# A minibinder for a Bacillota 3D domain-containing protein

The site on this 3D domain-containing protein from Bacillota posed a mixed chemical problem. Loops containing proline and glycine, a short helix and neighbouring strands presented nonpolar surface interspersed with hydroxyls, charges and exposed backbone. A 78-residue helical binder had to cover the former without stranding the latter.

Target sequence: MPSIDIEDVPVDNDSQLGTYLGKFKITHYCPCAICNGGWGAYTAWAGELIPGQTIAVNPKIIPKLSWVYVDGYGYRHAEDTGSGIGEYHIDMAVPTHSMAVALGVVYKDVYLVE

Starting binder: GLRRLIPEVLREYRYYMRRLGSRVSDATAAEIVRAAAEFGFTDAEDAFIVLWVFATNPGLRISRRSVREVTENIRRRR

Predicted complex (target, then binder):
């Protein structure tokens, strides 16, 4: 959980973060209904789920297949969705169920990368 | 102990980084795991969580202080 102060590390190439979308509820999920089976989950729009890259979003707020910057997390790709995803909600793909539980729920500023 | 912890965690880390691409070298990953263990995260699952946070958050500076802070934040959530 990234609640610690981060030293100022510039975004690659000093690019703008993009349009500010607001503060989002951040939750975490794993492909974990079958965890330890060795099988990856498939995303709604981008094929196989990639922990550390894939997020599930509400496509009315974060366009499908767009990139966002999430404060404290960095860049993530809107590859997935689900019926439980609220408007200002991002579900972050992580490797394991125990990690999803440990990282919990946080609230972070989100920017659409343009 | 530490001799078994680091290889176990690095094996799992490498598995995920083959697809994602690693920003953290194996040597740096080992140092993060070692520091996590100093702060009480001595089993492979817990140490991997700490390593994962650093490996996937490029804005997070890697230091003994930041490892301590990450472990404390995770511990508070439990």
């Amino acid at each position: 959980m990234p609640s610690i102060d981060i030293e100022d590390v510039p975004v690659d190439n000093d690019s703008q973060l993009g349009t500010y979308l607001g503060k989002f509820k951040i939750t975490h999920y794993c492909p974990c209904a079958i965890c330890n089976g060795g099988w990856g989950a498939y995303t709604a729009w981008a094929g196989e789920l990639i922990p550390g890259q894939t997020i599930a979003v509400n496509p009315k707020i974060i366009p499908k297949l767009s990139w966002v910057y999430v404060d404290g997390y960095g860049y993530r790709h809107a590859e997935d969705t689900g019926s439980g995803i609220g408007e200002y909600h991002i579900d972050m793909a992580v490797p394991t169920h125990s990690m999803a539980v440990a990282l919990g729920v946080v609230y972070k500023d989100v920017y659409l990368v343009e | 102990g530490l001799r078994r912890l680091i290889p176990e965690v690095l094996r799992e880390y490498r598995y995920y980084m083959r697809r994602l691409g690693s920003r953290v070298s194996d040597a740096t990953a080992a140092e993060i795991v070692r520091a996590a263990a100093e702060f009480g995260f001595t089993d492979a699952e817990d140490a991997f969580i700490v390593l994962w946070v650093f490996a996937t958050n490029p804005g997070l500076r890697i230091s003994r202080r930041s490892v301590r802070e990450v472990t404390e934040n995770i511990r508070r959530r439990r």

Initially, the binder's third helix laid F48, I49 and W52 against the target's M99, with the aromatics also reaching P95. From the first helix, Y16 and L20 packed around target P51, G52 and Q53, while R19 formed a salt bridge with target E48.

Nothing was measured in the lab; all structures and outcomes were computed. Each variant was built on and compared with the best design so far, the baseline.

## R61→L

With R61→L, the binder was predicted to bind about as tightly. This loop arginine had only grazed target E7, and leucine merely brushed E7 and V9, suggesting that the charge contributed little. The baseline stayed.

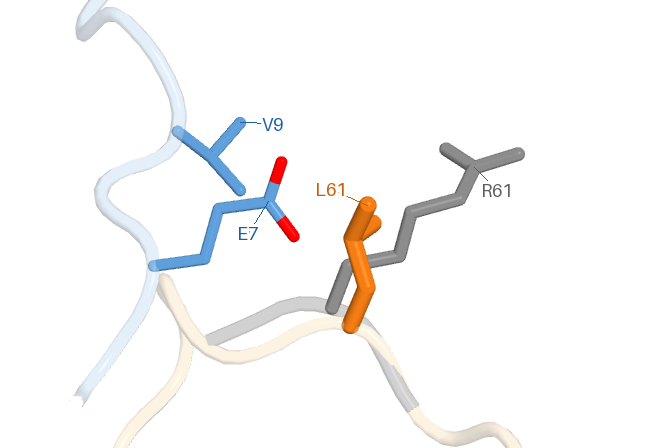
R61→L near target E7 and V9, with the old side chain gray, the new one orange and target residues blue. Dashes in these pictures mark polar contacts in a single prediction; the text goes by what most predictions agree on, which may be fewer bonds.

## L20→M, R61→E and I74→Y

With L20→M, R61→E and I74→Y, predicted association was strongly disfavored. The pose shifted: M20 traded target Q53 for I50, E61 made no steady contact, and Y74 settled on target A102. Binder T56 lost its backbone hydrogen bond to target R76. No single replacement could be blamed, and none was kept.

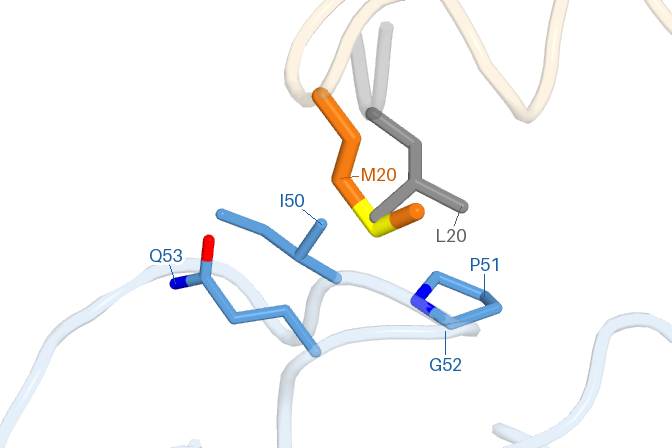
L20→M beside target I50, P51, G52 and Q53.

## N57→M

In the model, N57→M raised affinity. The asparagine, in the loop after helix 3, had rested on target G72 and Y73. Methionine packed on Y73, and in the shifted pose binder P58 joined it while I49 reached target A102. A flexible nonpolar chain probably suited the aromatic ring better than an amide. This became the baseline.

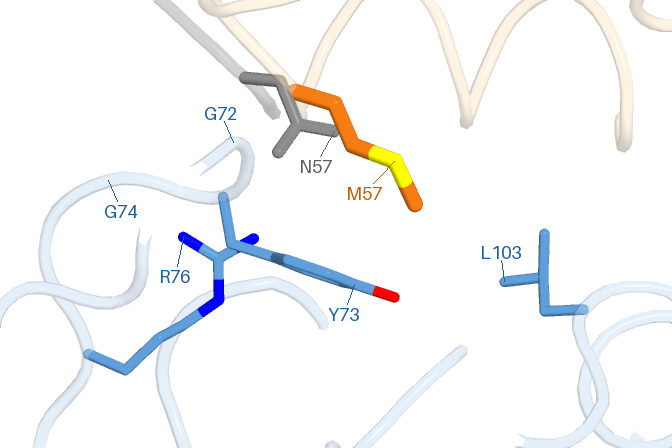
N57→M with target G72, Y73, G74, R76 and L103.

## F48→W

F48→W produced tighter predicted binding. Phenylalanine had touched target P95 and M99, whereas tryptophan packed only on M99. However, the pose moved, letting binder E45 hydrogen-bond to target T96 and W52 reach target V94. The larger ring may have helped by reseating helix 3, and it was carried forward.

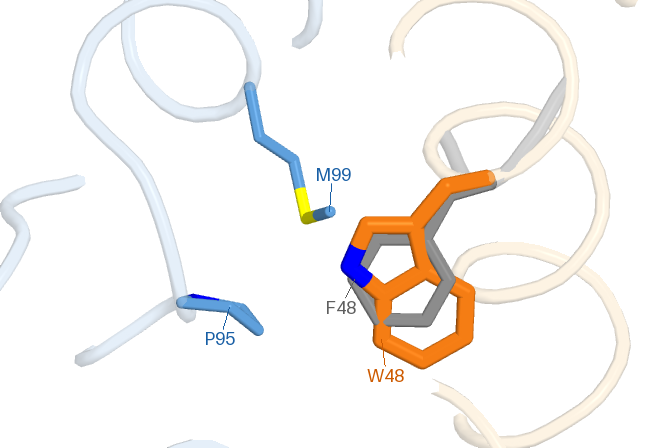
F48→W by target P95 and M99, with the old binder laid onto the new pose.

## R19→L, E45→V and R77→Y

With R19→L, E45→V and R77→Y, predicted engagement fell sharply, leaving no reliable pose. The replacements removed the side chains that had paired with target E48, hydrogen-bonded to T96 and S98, and bonded to the backbone of A102 and L103, respectively. Losing these polar anchors together plausibly explained the result. The variant was dropped.

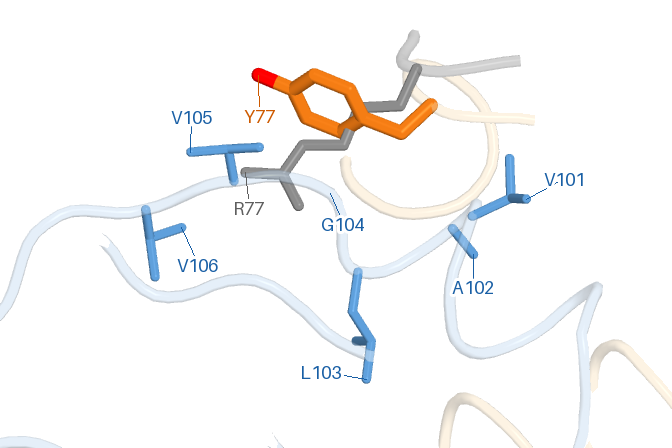
R77→Y near target V101 through V106, with the variant laid onto the earlier pose.

## G59→A

Bearing G59→A, the binder had essentially unchanged predicted strength. The loop glycine's backbone hydrogen bond with target G72 gave way to alanine packing on that residue, and binder E45 let go of target T96. Gains and losses may have balanced, and the baseline kept glycine.

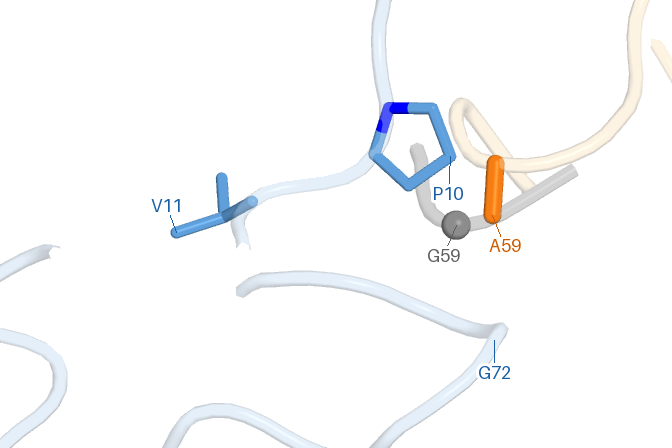
G59→A with target P10, V11 and G72.

## S22→P

With S22→P, the modelled binder held the target about as tightly. Neither residue made steady contact from this loop, which apparently tolerated proline's rigidity. It was not adopted.

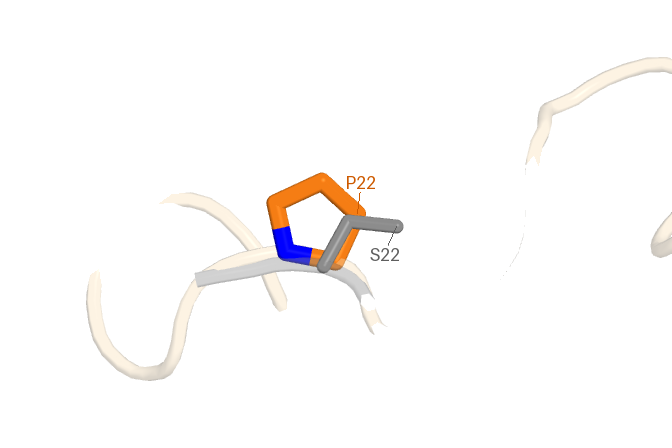
S22→P, with no target residue close enough to draw.

## E31→D, T56→I and P58→L

For E31→D, T56→I and P58→L, computed association was far less favorable, and no dependable pose emerged. E31 had lain against target I4, T56 had bonded through its backbone to R76, and P58 had packed on Y73 and G74. Extra bulk where helix 3 ended may have disturbed the fit, though no replacement was isolated. All were discarded.

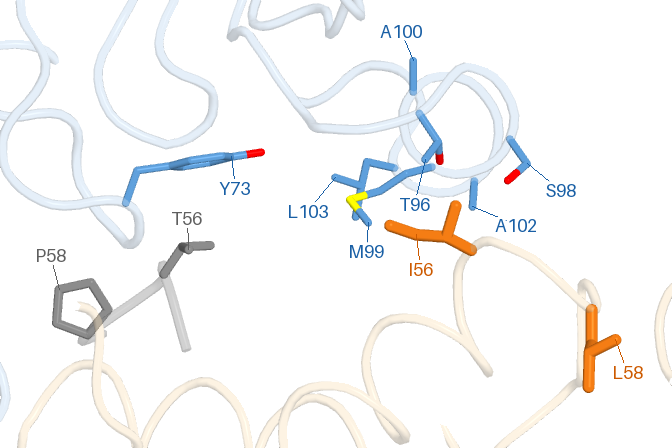
T56→I and P58→L, laid onto the earlier pose, with target residues including Y73, M99 and L103.

## E45→M

E45→M lowered predicted affinity drastically, and the complex could not be placed with confidence. At the start of helix 3, glutamate had hydrogen-bonded to target T96 and S98. Methionine offered similar reach but no carboxylate, suggesting that these hydroxyls needed a good acceptor. Glutamate stayed.

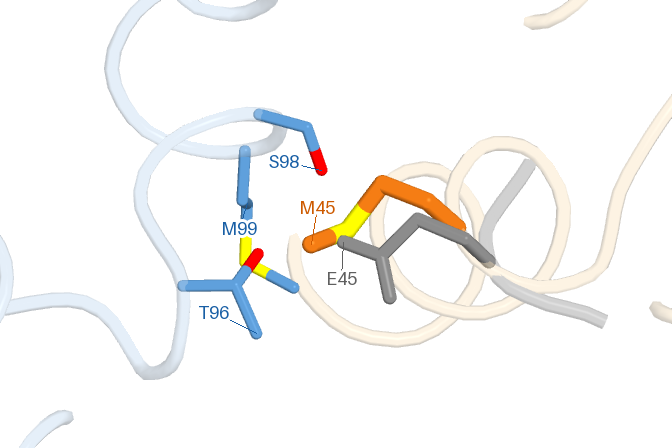
E45→M by target T96, S98 and M99, with the variant laid onto the earlier pose.

## V24→T, I49→K and G59→M

V24→T, I49→K and G59→M gave much looser predicted binding, without a credible pose. V24 had made no steady contact, but lysine put a charge where I49 had packed on target M99 and A102, and methionine added bulk beside target G72. Either could have been responsible. The set was rejected.

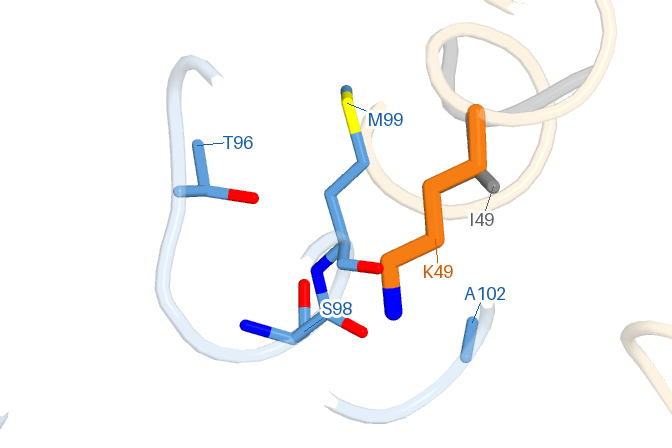
I49→K near target T96, S98, M99 and A102, with the variant laid onto the earlier pose.

## M57→F

With M57→F, predicted engagement weakened. In the baseline, methionine spanned target Y73 and L103. Phenylalanine kept Y73 but exchanged L103 for I6, and binder G59 lost its hydrogen bond with target G72. The rigid ring probably fitted this space less well, so methionine remained.

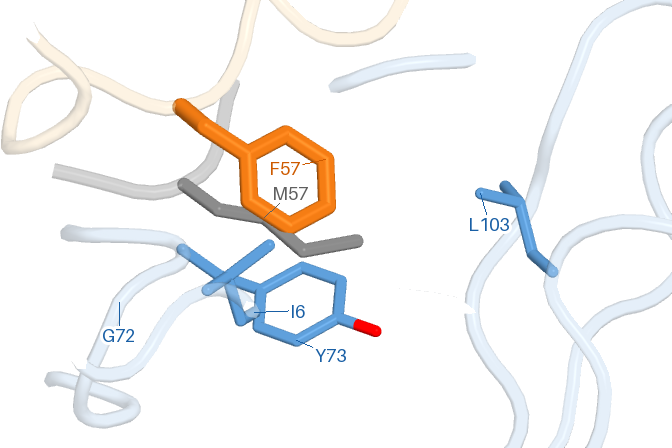
M57→F among target I6, G72, Y73 and L103.

## R23→V, W52→L and P58→H

Bearing R23→V, W52→L and P58→H, the binder was predicted to bind far less strongly, with no trustworthy pose. R23 had lacked a steady partner, whereas W52 had covered target P51, G52, V94, P95 and M99. Leucine could hardly match that footprint, although replacing P58 against target Y73 and G74 may also have mattered. The baseline stood.

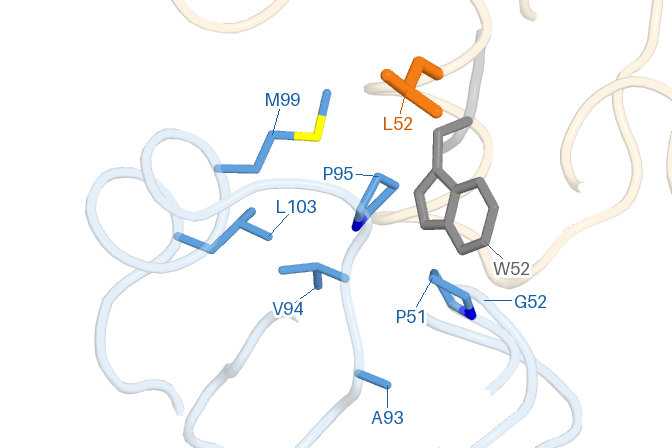
W52→L amid target residues including P51, G52, V94, P95 and M99.

## L20→E, V53→L and I62→F

With L20→E, V53→L and I62→F, the binder appeared much weaker in the model, and its placement was uncertain. Glutamate introduced a charge where L20 had packed on target G52 and Q53. The other replacements enlarged side chains near target L103 and I6. Charge or crowding could have explained the loss, and none was retained.

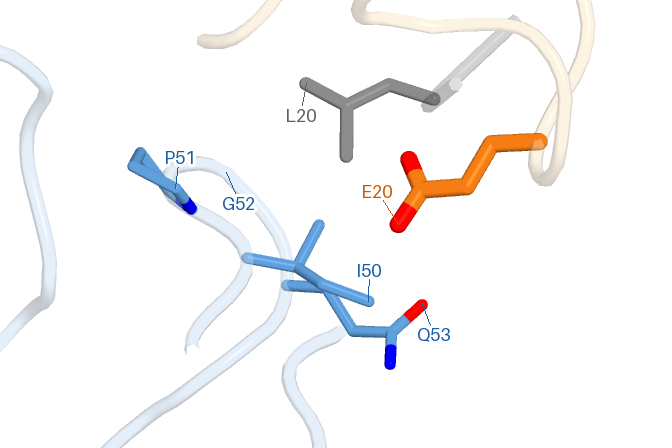
L20→E beside target I50, P51, G52 and Q53.

## R23→K, E31→L and R77→E

For R23→K, E31→L and R77→E, predicted association was heavily disfavored. The pose shifted, K23 remained out of steady contact, and L31 lost target I4. R77 had hydrogen-bonded to the backbone of target A102 and L103, whereas glutamate only skimmed A102 and G104. Carbonyls at a helix end favor a positive donor, making this reversal a plausible but unproven cause. The variant was set aside.

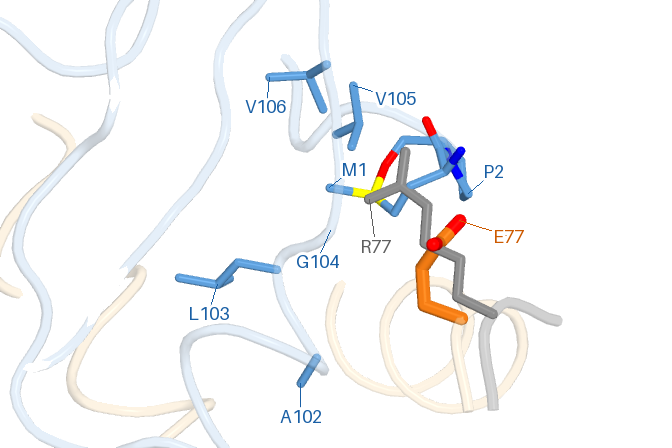
R77→E near target M1, P2 and A102 through V106.

## M57→S

M57→S reduced modelled affinity. Serine hydrogen-bonded to the backbone of target G72 but gave up the packing on Y73 and L103. Binder G59 and R77 also lost their bonds to target G72 and A102, respectively. A small polar group apparently could not replace methionine's nonpolar reach, and was not kept.

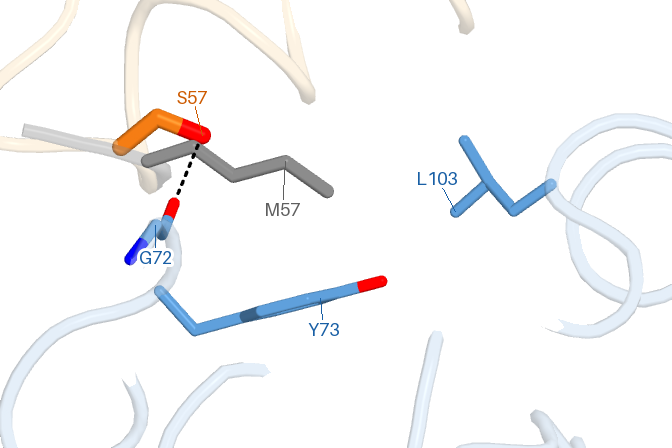
M57→S with target G72, Y73 and L103.

## T56→V

T56→V produced looser predicted binding. Swapping the hydroxyl for a methyl preserved the backbone hydrogen bond to target R76, yet binder E45 lost target T96 and P58 lost target G74. The local contacts did not explain these changes. Threonine stayed.

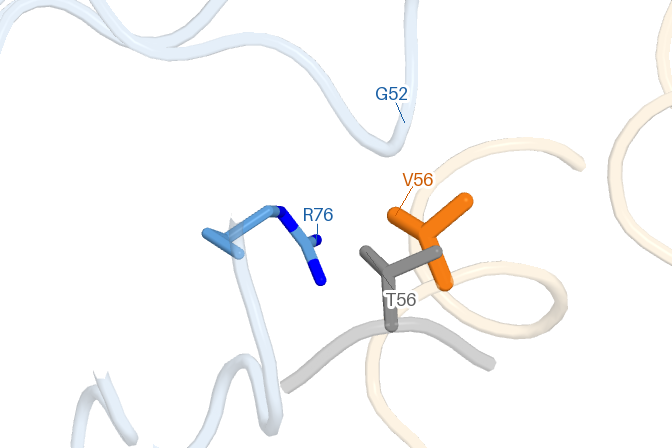
T56→V beside target G52 and R76.

## E12→R, V53→Q and G59→A

With E12→R, V53→Q and G59→A, predicted engagement strengthened. Position 12 in helix 1 made no steady contact with either charge. Q53 packed on target L103, which valine had scarcely reached, A59 rested on target G72, and binder W48 regained target P95. G59→A alone had been neutral, pointing to the other replacements or their combination. All three were kept.

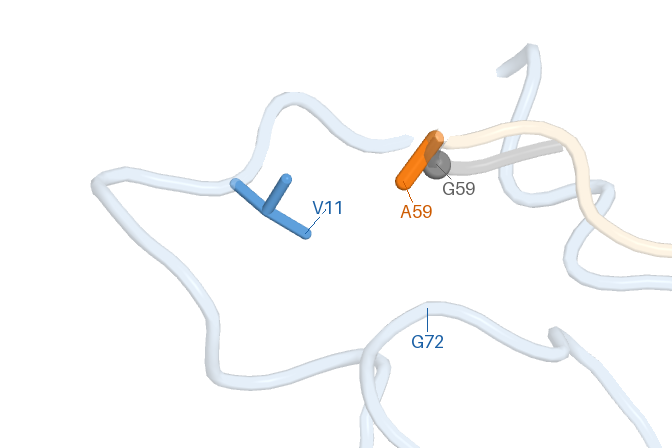
G59→A with target V11 and G72.

## The final design and the target's preferences

That last variant was the best overall. Carrying E12→R, F48→W, V53→Q, N57→M and G59→A, it had a confidently modelled interface and far stronger predicted binding than the starting design.

Final binder: GLRRLIPEVLRRYRYYMRRLGSRVSDATAAEIVRAAAEFGFTDAEDAWIVLWQFATMPALRISRRSVREVTENIRRRR

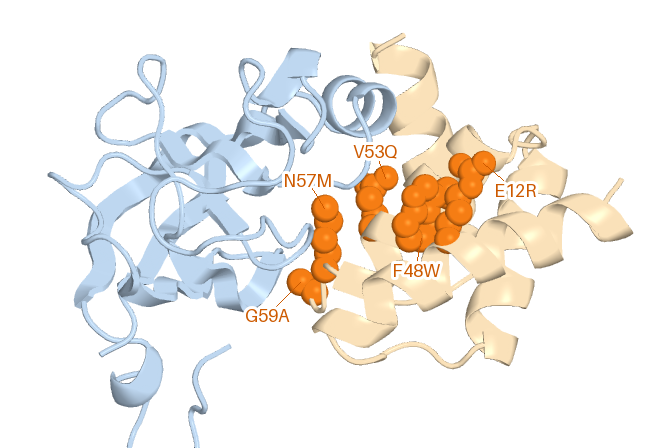
The final complex, with the target pale blue, the binder pale orange and side chains differing from the start as orange spheres.

The predictions favored a nonpolar core on helix 3, with W48, I49 and W52 covering the target surface around P95 and M99, flanked by binder Y16 and L20 near target P51 and G52. Single replacements supported tryptophan at binder position 48, glutamate at 45 facing target T96 and S98, threonine at 56, and flexible methionine at 57 against target Y73. Less directly, the models supported binder R19 opposite target E48, R77 at the target's helix end, and Q53 against target L103.

The predictions argued against methionine at binder position 45, valine at 56, and polar or aromatic residues at 57. Charges at 20 or 49, a smaller residue at 52, and replacements of P58 or R77 also looked risky, though these were tested only in combinations.